# Mutating a minibinder against a hemerythrin-like protein

The target was a hemerythrin-like domain-containing protein from Agaricineae, possibly a single domain of it.

Target sequence: MDTDQAEIEMKQWNRLADRMDMFHNMFKDDFNQLYDLADGSFDKLGLGLSGYLQLAQSLINHLTLHHNLEERYIFPSLGEYLPQFSKSVNGAHLQSHHDIHEGLESLGSLVKKWSKDPSHYSPNEMRQCLDGFREVLFHHLDEEVRDLQGENLMKYMTLQDVNRITV

Starting binder sequence: DEEKKIEEKFEKIKKKIKKLFKKFKRAKNKSDFRKAKKEIEKAFKFFQILLKEMEDGDDADGEREIIILGHEFPFLRYELRKKIKKI

Structure prediction before any mutation:
């Protein structure tokens, strides 16, 4: 196979990882923005506290939907080939989703609290909440992409199998 | 008739996404992009309501379409961020 054809096949093998990485970098950027702006810097961007809290709620909503799609539709189709995506309660990716969900619930509680009483906003409370699940979130997001790399998929799947998976 | 109702809601979301891409192409400043972001969130909320209705019905026939449509929102948000960085 010449160089152009090898590049085409490598893109096909890496399609799932590349697409998932695109979504995951978006969530990382959202998280980092919340962390960086927590000290009140959101005012310098013209957001105000209300706009800042809307960014937090947007992350909660979109990451929750992303994980729901994965758990209900994407992981089961991958789990036919890859044990890392099994529906098992002890599956590493499902456990990470549970831990991240606990962090998102804590964040959601703070968003509710400060939406009702803006005068109680605390940069320290916000950063402590985010620090509580940052490592689990970032590690999980990277680990999912690593598991979807073409070099891993070819151990379990044909390229035609990969082309049938929707992400 | 429930199947037809669900199809109408999917077509409504698809049309909304097409309109968002048009607004995105026409956006020239941060105000335009902020408006586009609000519309993405509105379409997302509508999709969440639809998805919850389908969970109660346990309709497996639309899995591929649900995944494709659900991922239009992070894709739109990603493309929007890329364009804002260029401005």

All structures and effects described here were computed, and none was confirmed by experiment.

## Near target L65, Y73 and T166

The first mutant, L51Y in binder helix 2, was a better predicted binder than the starting design. L51 had only grazed target L65, L69 and Y73, whereas tyrosine packed against L65, N68 and L69. The larger side chain probably bridged a gap that leucine had left open. This mutant became the reference, the design to which further mutations were added and against which they were judged.

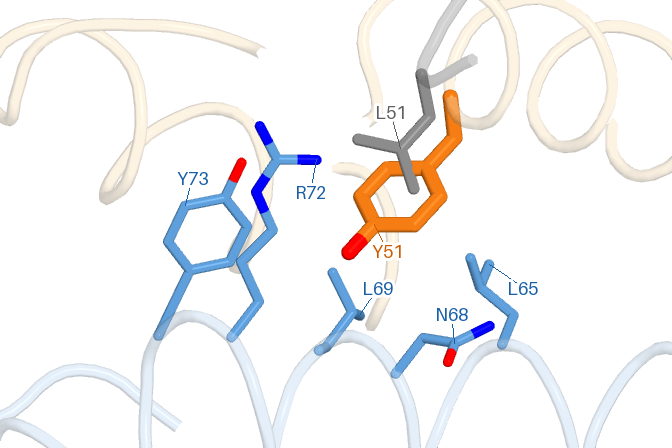
L51Y near target L65, N68 and L69, with the old side chain in gray, the new one in orange and target residues in blue. In every panel, a dashed line is a polar contact in that particular model; the text goes by what most predictions agree on, which may be fewer bonds.

With E63R + R64A, both in helix 3, predicted affinity was essentially unchanged. Position 63 still leaned on target Y73 despite its reversed charge, and alanine still reached target T166. Elsewhere, binder D56 gained a salt bridge to target R72, while binder R81 lost its packing on target M26. The reference stayed as it was.

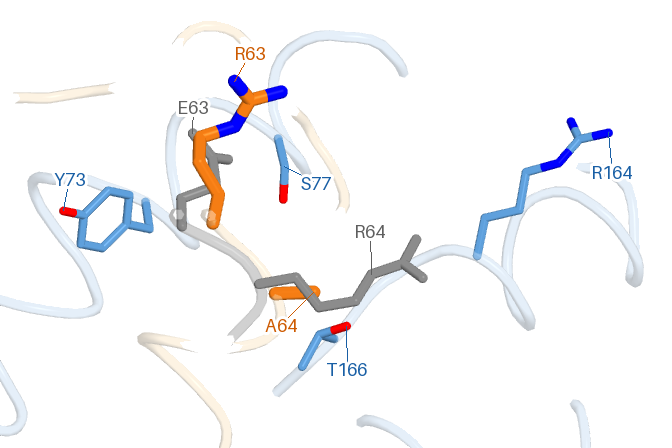
E63R + R64A beside target Y73 and T166.

E63L + I67F, also in helix 3, was expected to be a much weaker binder and was dropped. Binder I67 had nestled among target Y73, I74, T166 and V167, but the mutant could not be placed reliably on the target. A rigid phenyl ring may have been too bulky there, although E63L could also have contributed.

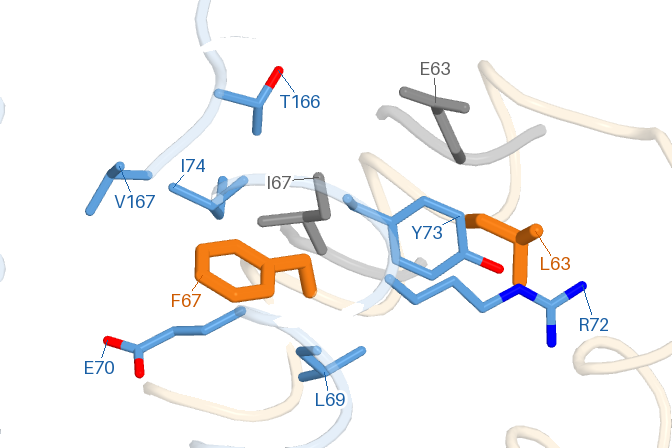
E63L + I67F with target Y73, I74, T166 and V167.

Predicted affinity rose with E63H + I68R in the same helix. Histidine packed on target Y73 as glutamate had, perhaps offering a better partner for the aromatic ring. Arginine only brushed target T166, where isoleucine had packed, and the salt bridge from binder D56 to target R72 appeared. That bridge had also formed in E63R + R64A without benefit, so the contacts did not fully explain the gain. Both mutations entered the reference.

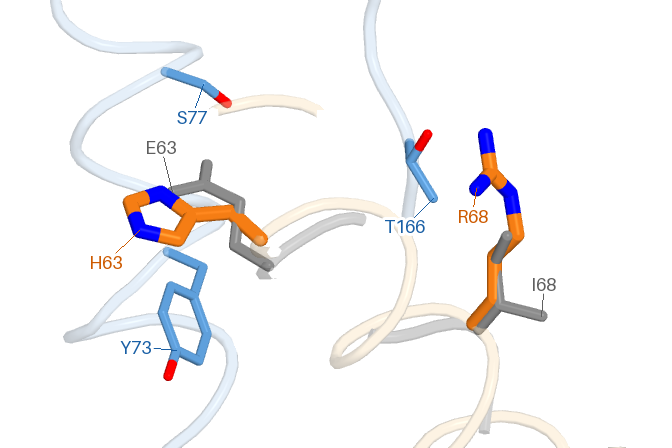
E63H + I68R next to target Y73 and T166.

R68I + F73Q, again in helix 3, gave a far poorer predicted binder and was discarded. The restored isoleucine packed on target T166 once more, while glutamine lost the faint contact of binder F73 with target H62. Binder E41 also lost its hydrogen bonds to target S58 and H62. F73 may have supported the binder's own fold, but its replacement was not tested alone.

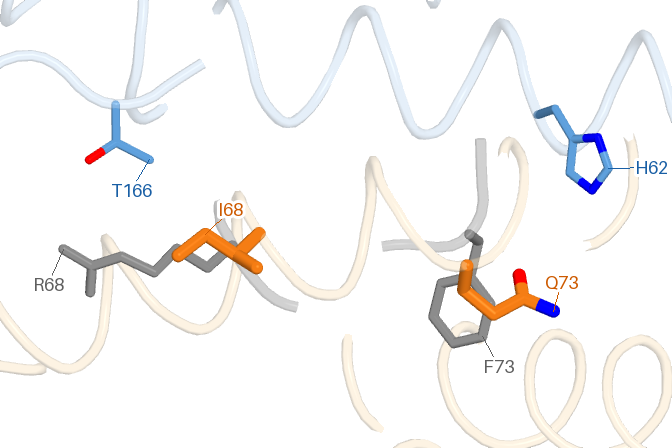
R68I + F73Q with target H62 and T166.

## Around target F23, H62 and H66

Predicted affinity fell sharply with E41D + H71S, in helices 2 and 3 respectively. Aspartate, one carbon shorter than glutamate, no longer held target S58 and H62. Serine kept a contact with target F23 but gave up histidine's packing on V167 and its hydrogen bond to H66. Either shortening could have been costly, and neither was kept.

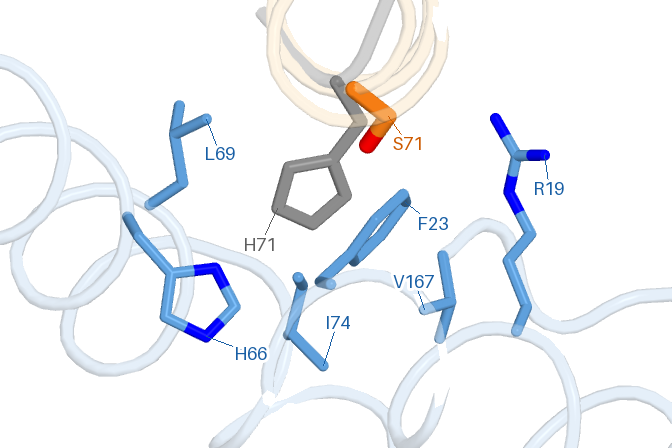
H71S, one mutation of the pair, near target F23, H66 and V167.

G70Y, in the middle of helix 3, was expected to be a much weaker binder. Glycine had hardly touched target L69. Tyrosine packed on target L65, H66 and L69 and hydrogen-bonded to the backbone of H62, but at a price: binder I67 lost target I74 and V167, and binder H71 lost its hydrogen bond to H66. The ring probably wedged the helix away from its neighboring contacts, so glycine stayed.

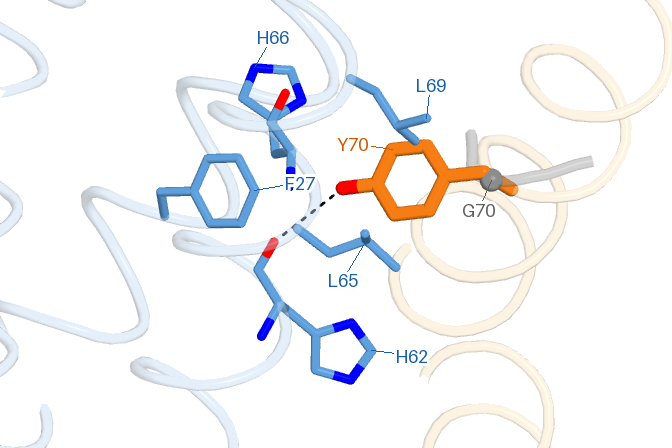
G70Y among target H62, L65, H66 and L69.

D56I + H71W was a poorer predicted binder than the reference. In the loop after helix 2, isoleucine traded the salt bridge with target R72 for a backbone hydrogen bond. Tryptophan spread across target M20, F23, H66, L69, I74, T166 and V167, yet binder H63 and I66 came off target Y73, and binder R64 came off T166. The extra bulk seemed to displace the start of helix 3, and the lost charge pair may have added to the cost. The mutant was set aside.

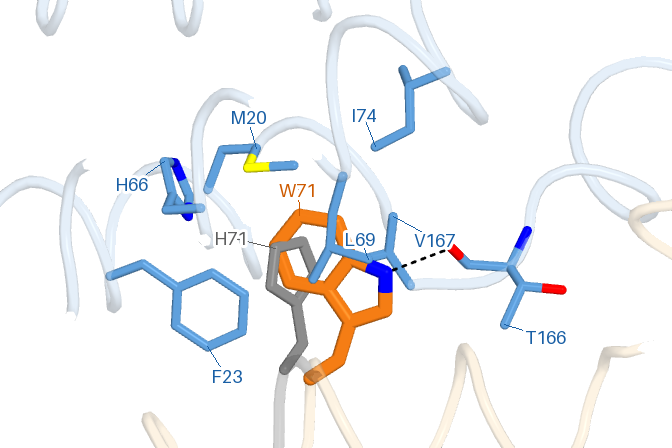
H71W, one mutation of the pair, with target M20, F23, H66, I74 and V167.

## Along the binder's third helix

For P74D + Y78P, predicted affinity dropped steeply, and the mutant was rejected. Binder P74 had rested on target F23, and binder Y78 on target M22 and M26; afterwards, no trustworthy binding arrangement emerged. A charge facing this hydrophobic patch and a new proline interrupting the helix's backbone hydrogen bonds were both plausible causes.

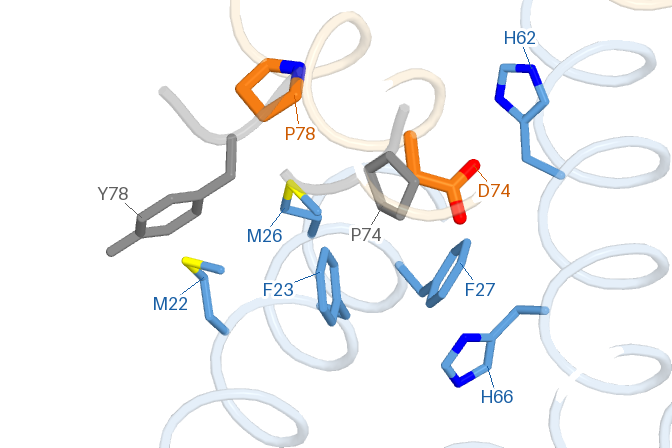
P74D + Y78P facing target M22, F23 and M26.

The mutant I66N + I67W was expected to bind far more weakly. Asparagine preserved the packing on target Y73 and added a hydrogen bond to it. Tryptophan, however, left target Y73 and T166 and reached toward M20, F23, L69 and E70, while in helix 2 binder E41 lost target H62 and binder F44 lost target N61. This suggested that the large ring forced an unfavorable readjustment, though I66N might have shared the blame. Both isoleucines were retained.

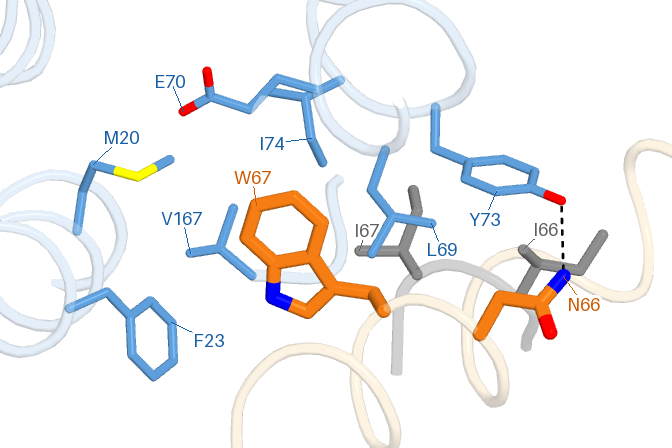
I66N + I67W with target M20, F23, E70, Y73 and I74.

I67M + E79D also lowered predicted affinity greatly and was not adopted. With no dependable model of the complex, new contacts could not be read. Binder E79 had made no lasting target contact, so suspicion fell on the long, flexible methionine replacing a compact, branched residue. Aspartate is a poorer helix former than glutamate, however, and could have mattered too.

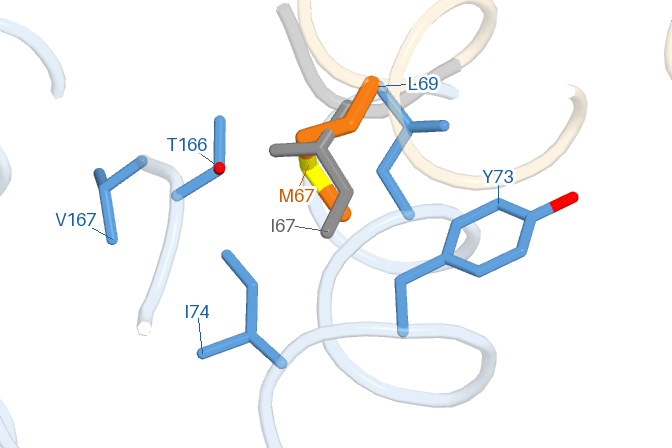
I67M, one mutation of the pair, near target Y73, I74, T166 and V167.

R81V, toward the end of helix 3, produced a much poorer predicted binder. Arginine had packed on target M26 and formed salt bridges with D29 and D30, whereas valine merely skimmed target Q33 and L55. Binder E41 lost its hydrogen bonds as well. This single mutation suggested that the acidic patch needed a long, positively charged partner, and R81 remained.

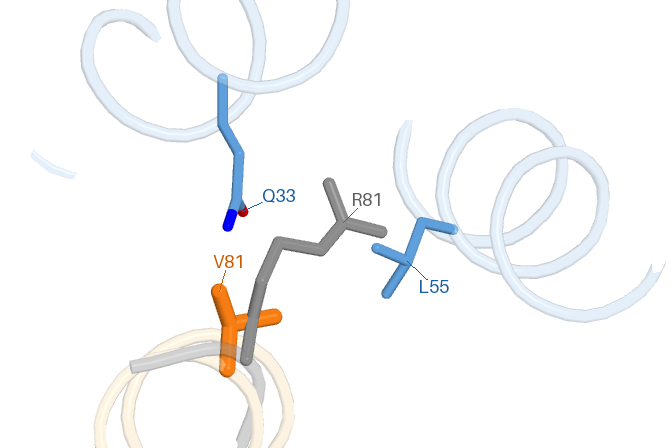
R81V near target Q33 and L55, with the old binder laid onto the new pose.

Predicted affinity fell a long way with F44Y + I67P. In helix 2, tyrosine kept target H62 but lost phenylalanine's contacts with N61 and L65. Proline held target Y73 and I74 but no longer reached T166 or V167, and it may have distorted helix 3. Packing had thinned at both sites, and the reference was left unchanged.

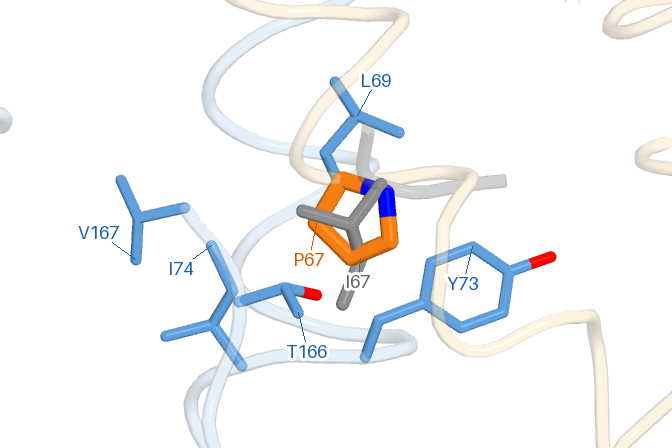
I67P, one mutation of the pair, with target Y73, I74, T166 and V167.

## Around target L69, R72 and Y73

Y51W + G70Y was expected to be a far weaker binder and was abandoned. Binder Y51 had covered target L65, N68, L69 and Y73, but the mutant settled into no credible position. Because G70Y had been very damaging by itself, the result said little about tryptophan at position 51.

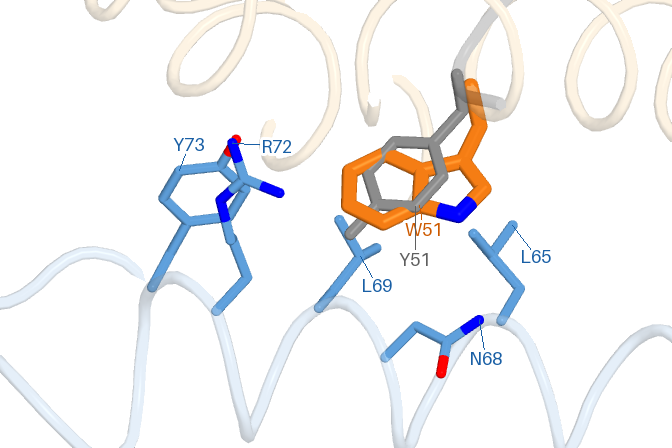
Y51W, one mutation of the pair, beside target L65, N68, L69 and Y73.

I67V + R77L, both in helix 3, was a better predicted binder. Valine, branched like isoleucine but smaller, kept target Y73, I74, T166 and V167. Leucine gave up arginine's salt bridge to target D30 and its packing on M26, and only grazed H62. The binder shifted on the target: its E41 let go of S58 and H62, its E55 engaged R72 and Y73, and its E72 formed a salt bridge with R19. The new seating probably outweighed the losses, though neither mutation could be credited alone. This mutant became the reference.

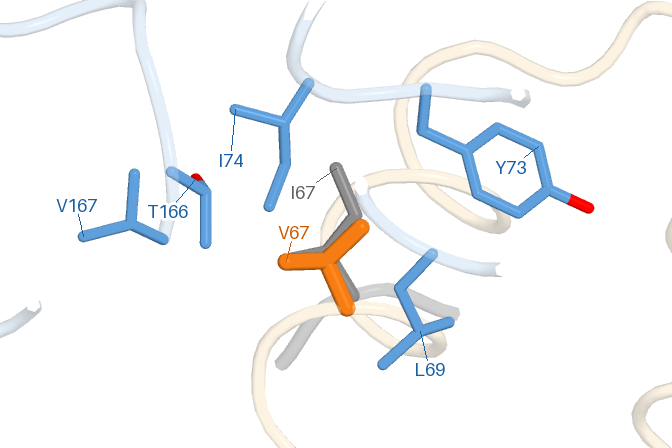
I67V, one mutation of the pair, among target Y73, I74, T166 and V167.

With Y51R + E55Q in helix 2, predicted affinity rose, and both mutations were kept. Arginine packed on target L65 but lost tyrosine's contacts with L69 and Y73. Glutamine still lay against target R72, without the earlier backbone hydrogen bond to Y73. These contacts did not explain the improvement. The pair made the binder more positive, which might have suited a target rich in acidic residues.

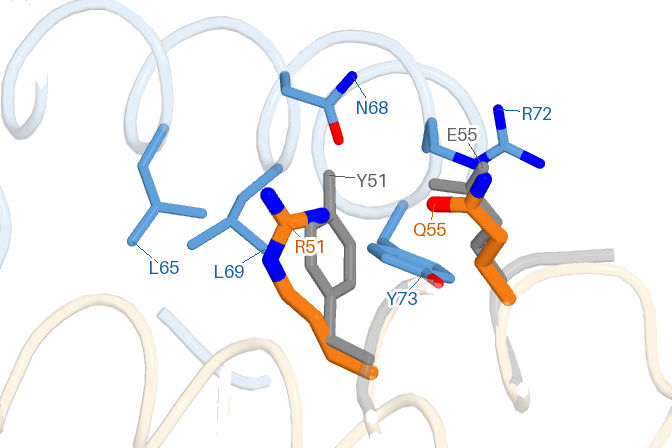
Y51R + E55Q with target L65, L69, R72 and Y73.

## What the target wants from a binder

The best design was L51R + E55Q + E63H + I67V + I68R + R77L. It had a confidently modelled interface and was expected to be a much stronger binder than the starting design.

Final binder sequence: DEEKKIEEKFEKIKKKIKKLFKKFKRAKNKSDFRKAKKEIEKAFKFFQILRKEMQDGDDADGHREIVRLGHEFPFLLYELRKKIKKI

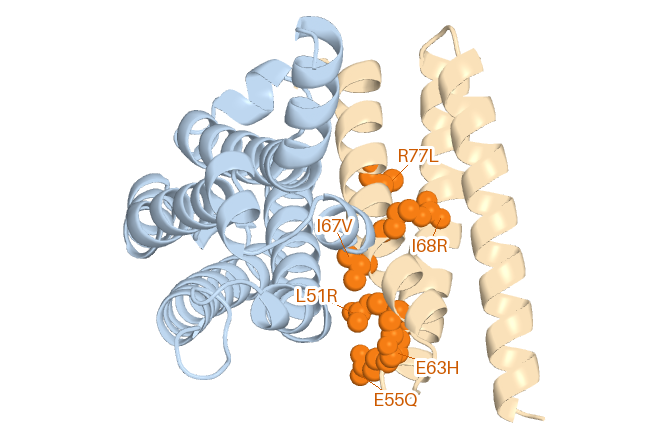
The whole final complex, with the target in pale blue, the binder in pale orange and side chains that differ from the start as orange spheres.

The predictions favored a closely seated helix 3. Binder position 67 suited a compact, branched hydrophobic residue, valine or isoleucine, against target Y73, I74, T166 and V167, with binder H63 and I66 also resting on Y73. Position 70 favored glycine over tyrosine, and histidine at 71 both packed on target F23 and hydrogen-bonded to H66. Further along, the binder's aromatic F75 and Y78 covered the target's M22, F23 and M26 patch.

Complementary charges flanked this core. Binder R81 and K82 met target D30 and D29, while binder D56 and E72 met target R72 and R19. R81 had the clearest support, whereas the polar contacts of binder R77 and E41 proved dispensable in the shifted arrangement. In helix 2, F44 packed on target H62 and L65, and position 51 did well with a long side chain, tyrosine or arginine, reaching L65.

The predictions disfavored tyrosine at binder position 70 and valine at 81. Less certainly, because these came in pairs, they argued against aromatic residues or methionine at 67, serine or tryptophan at 71, and new prolines in helix 3. A larger side chain often gained contacts of its own while its neighbors lost theirs, so the fit of the whole helix appeared to matter most.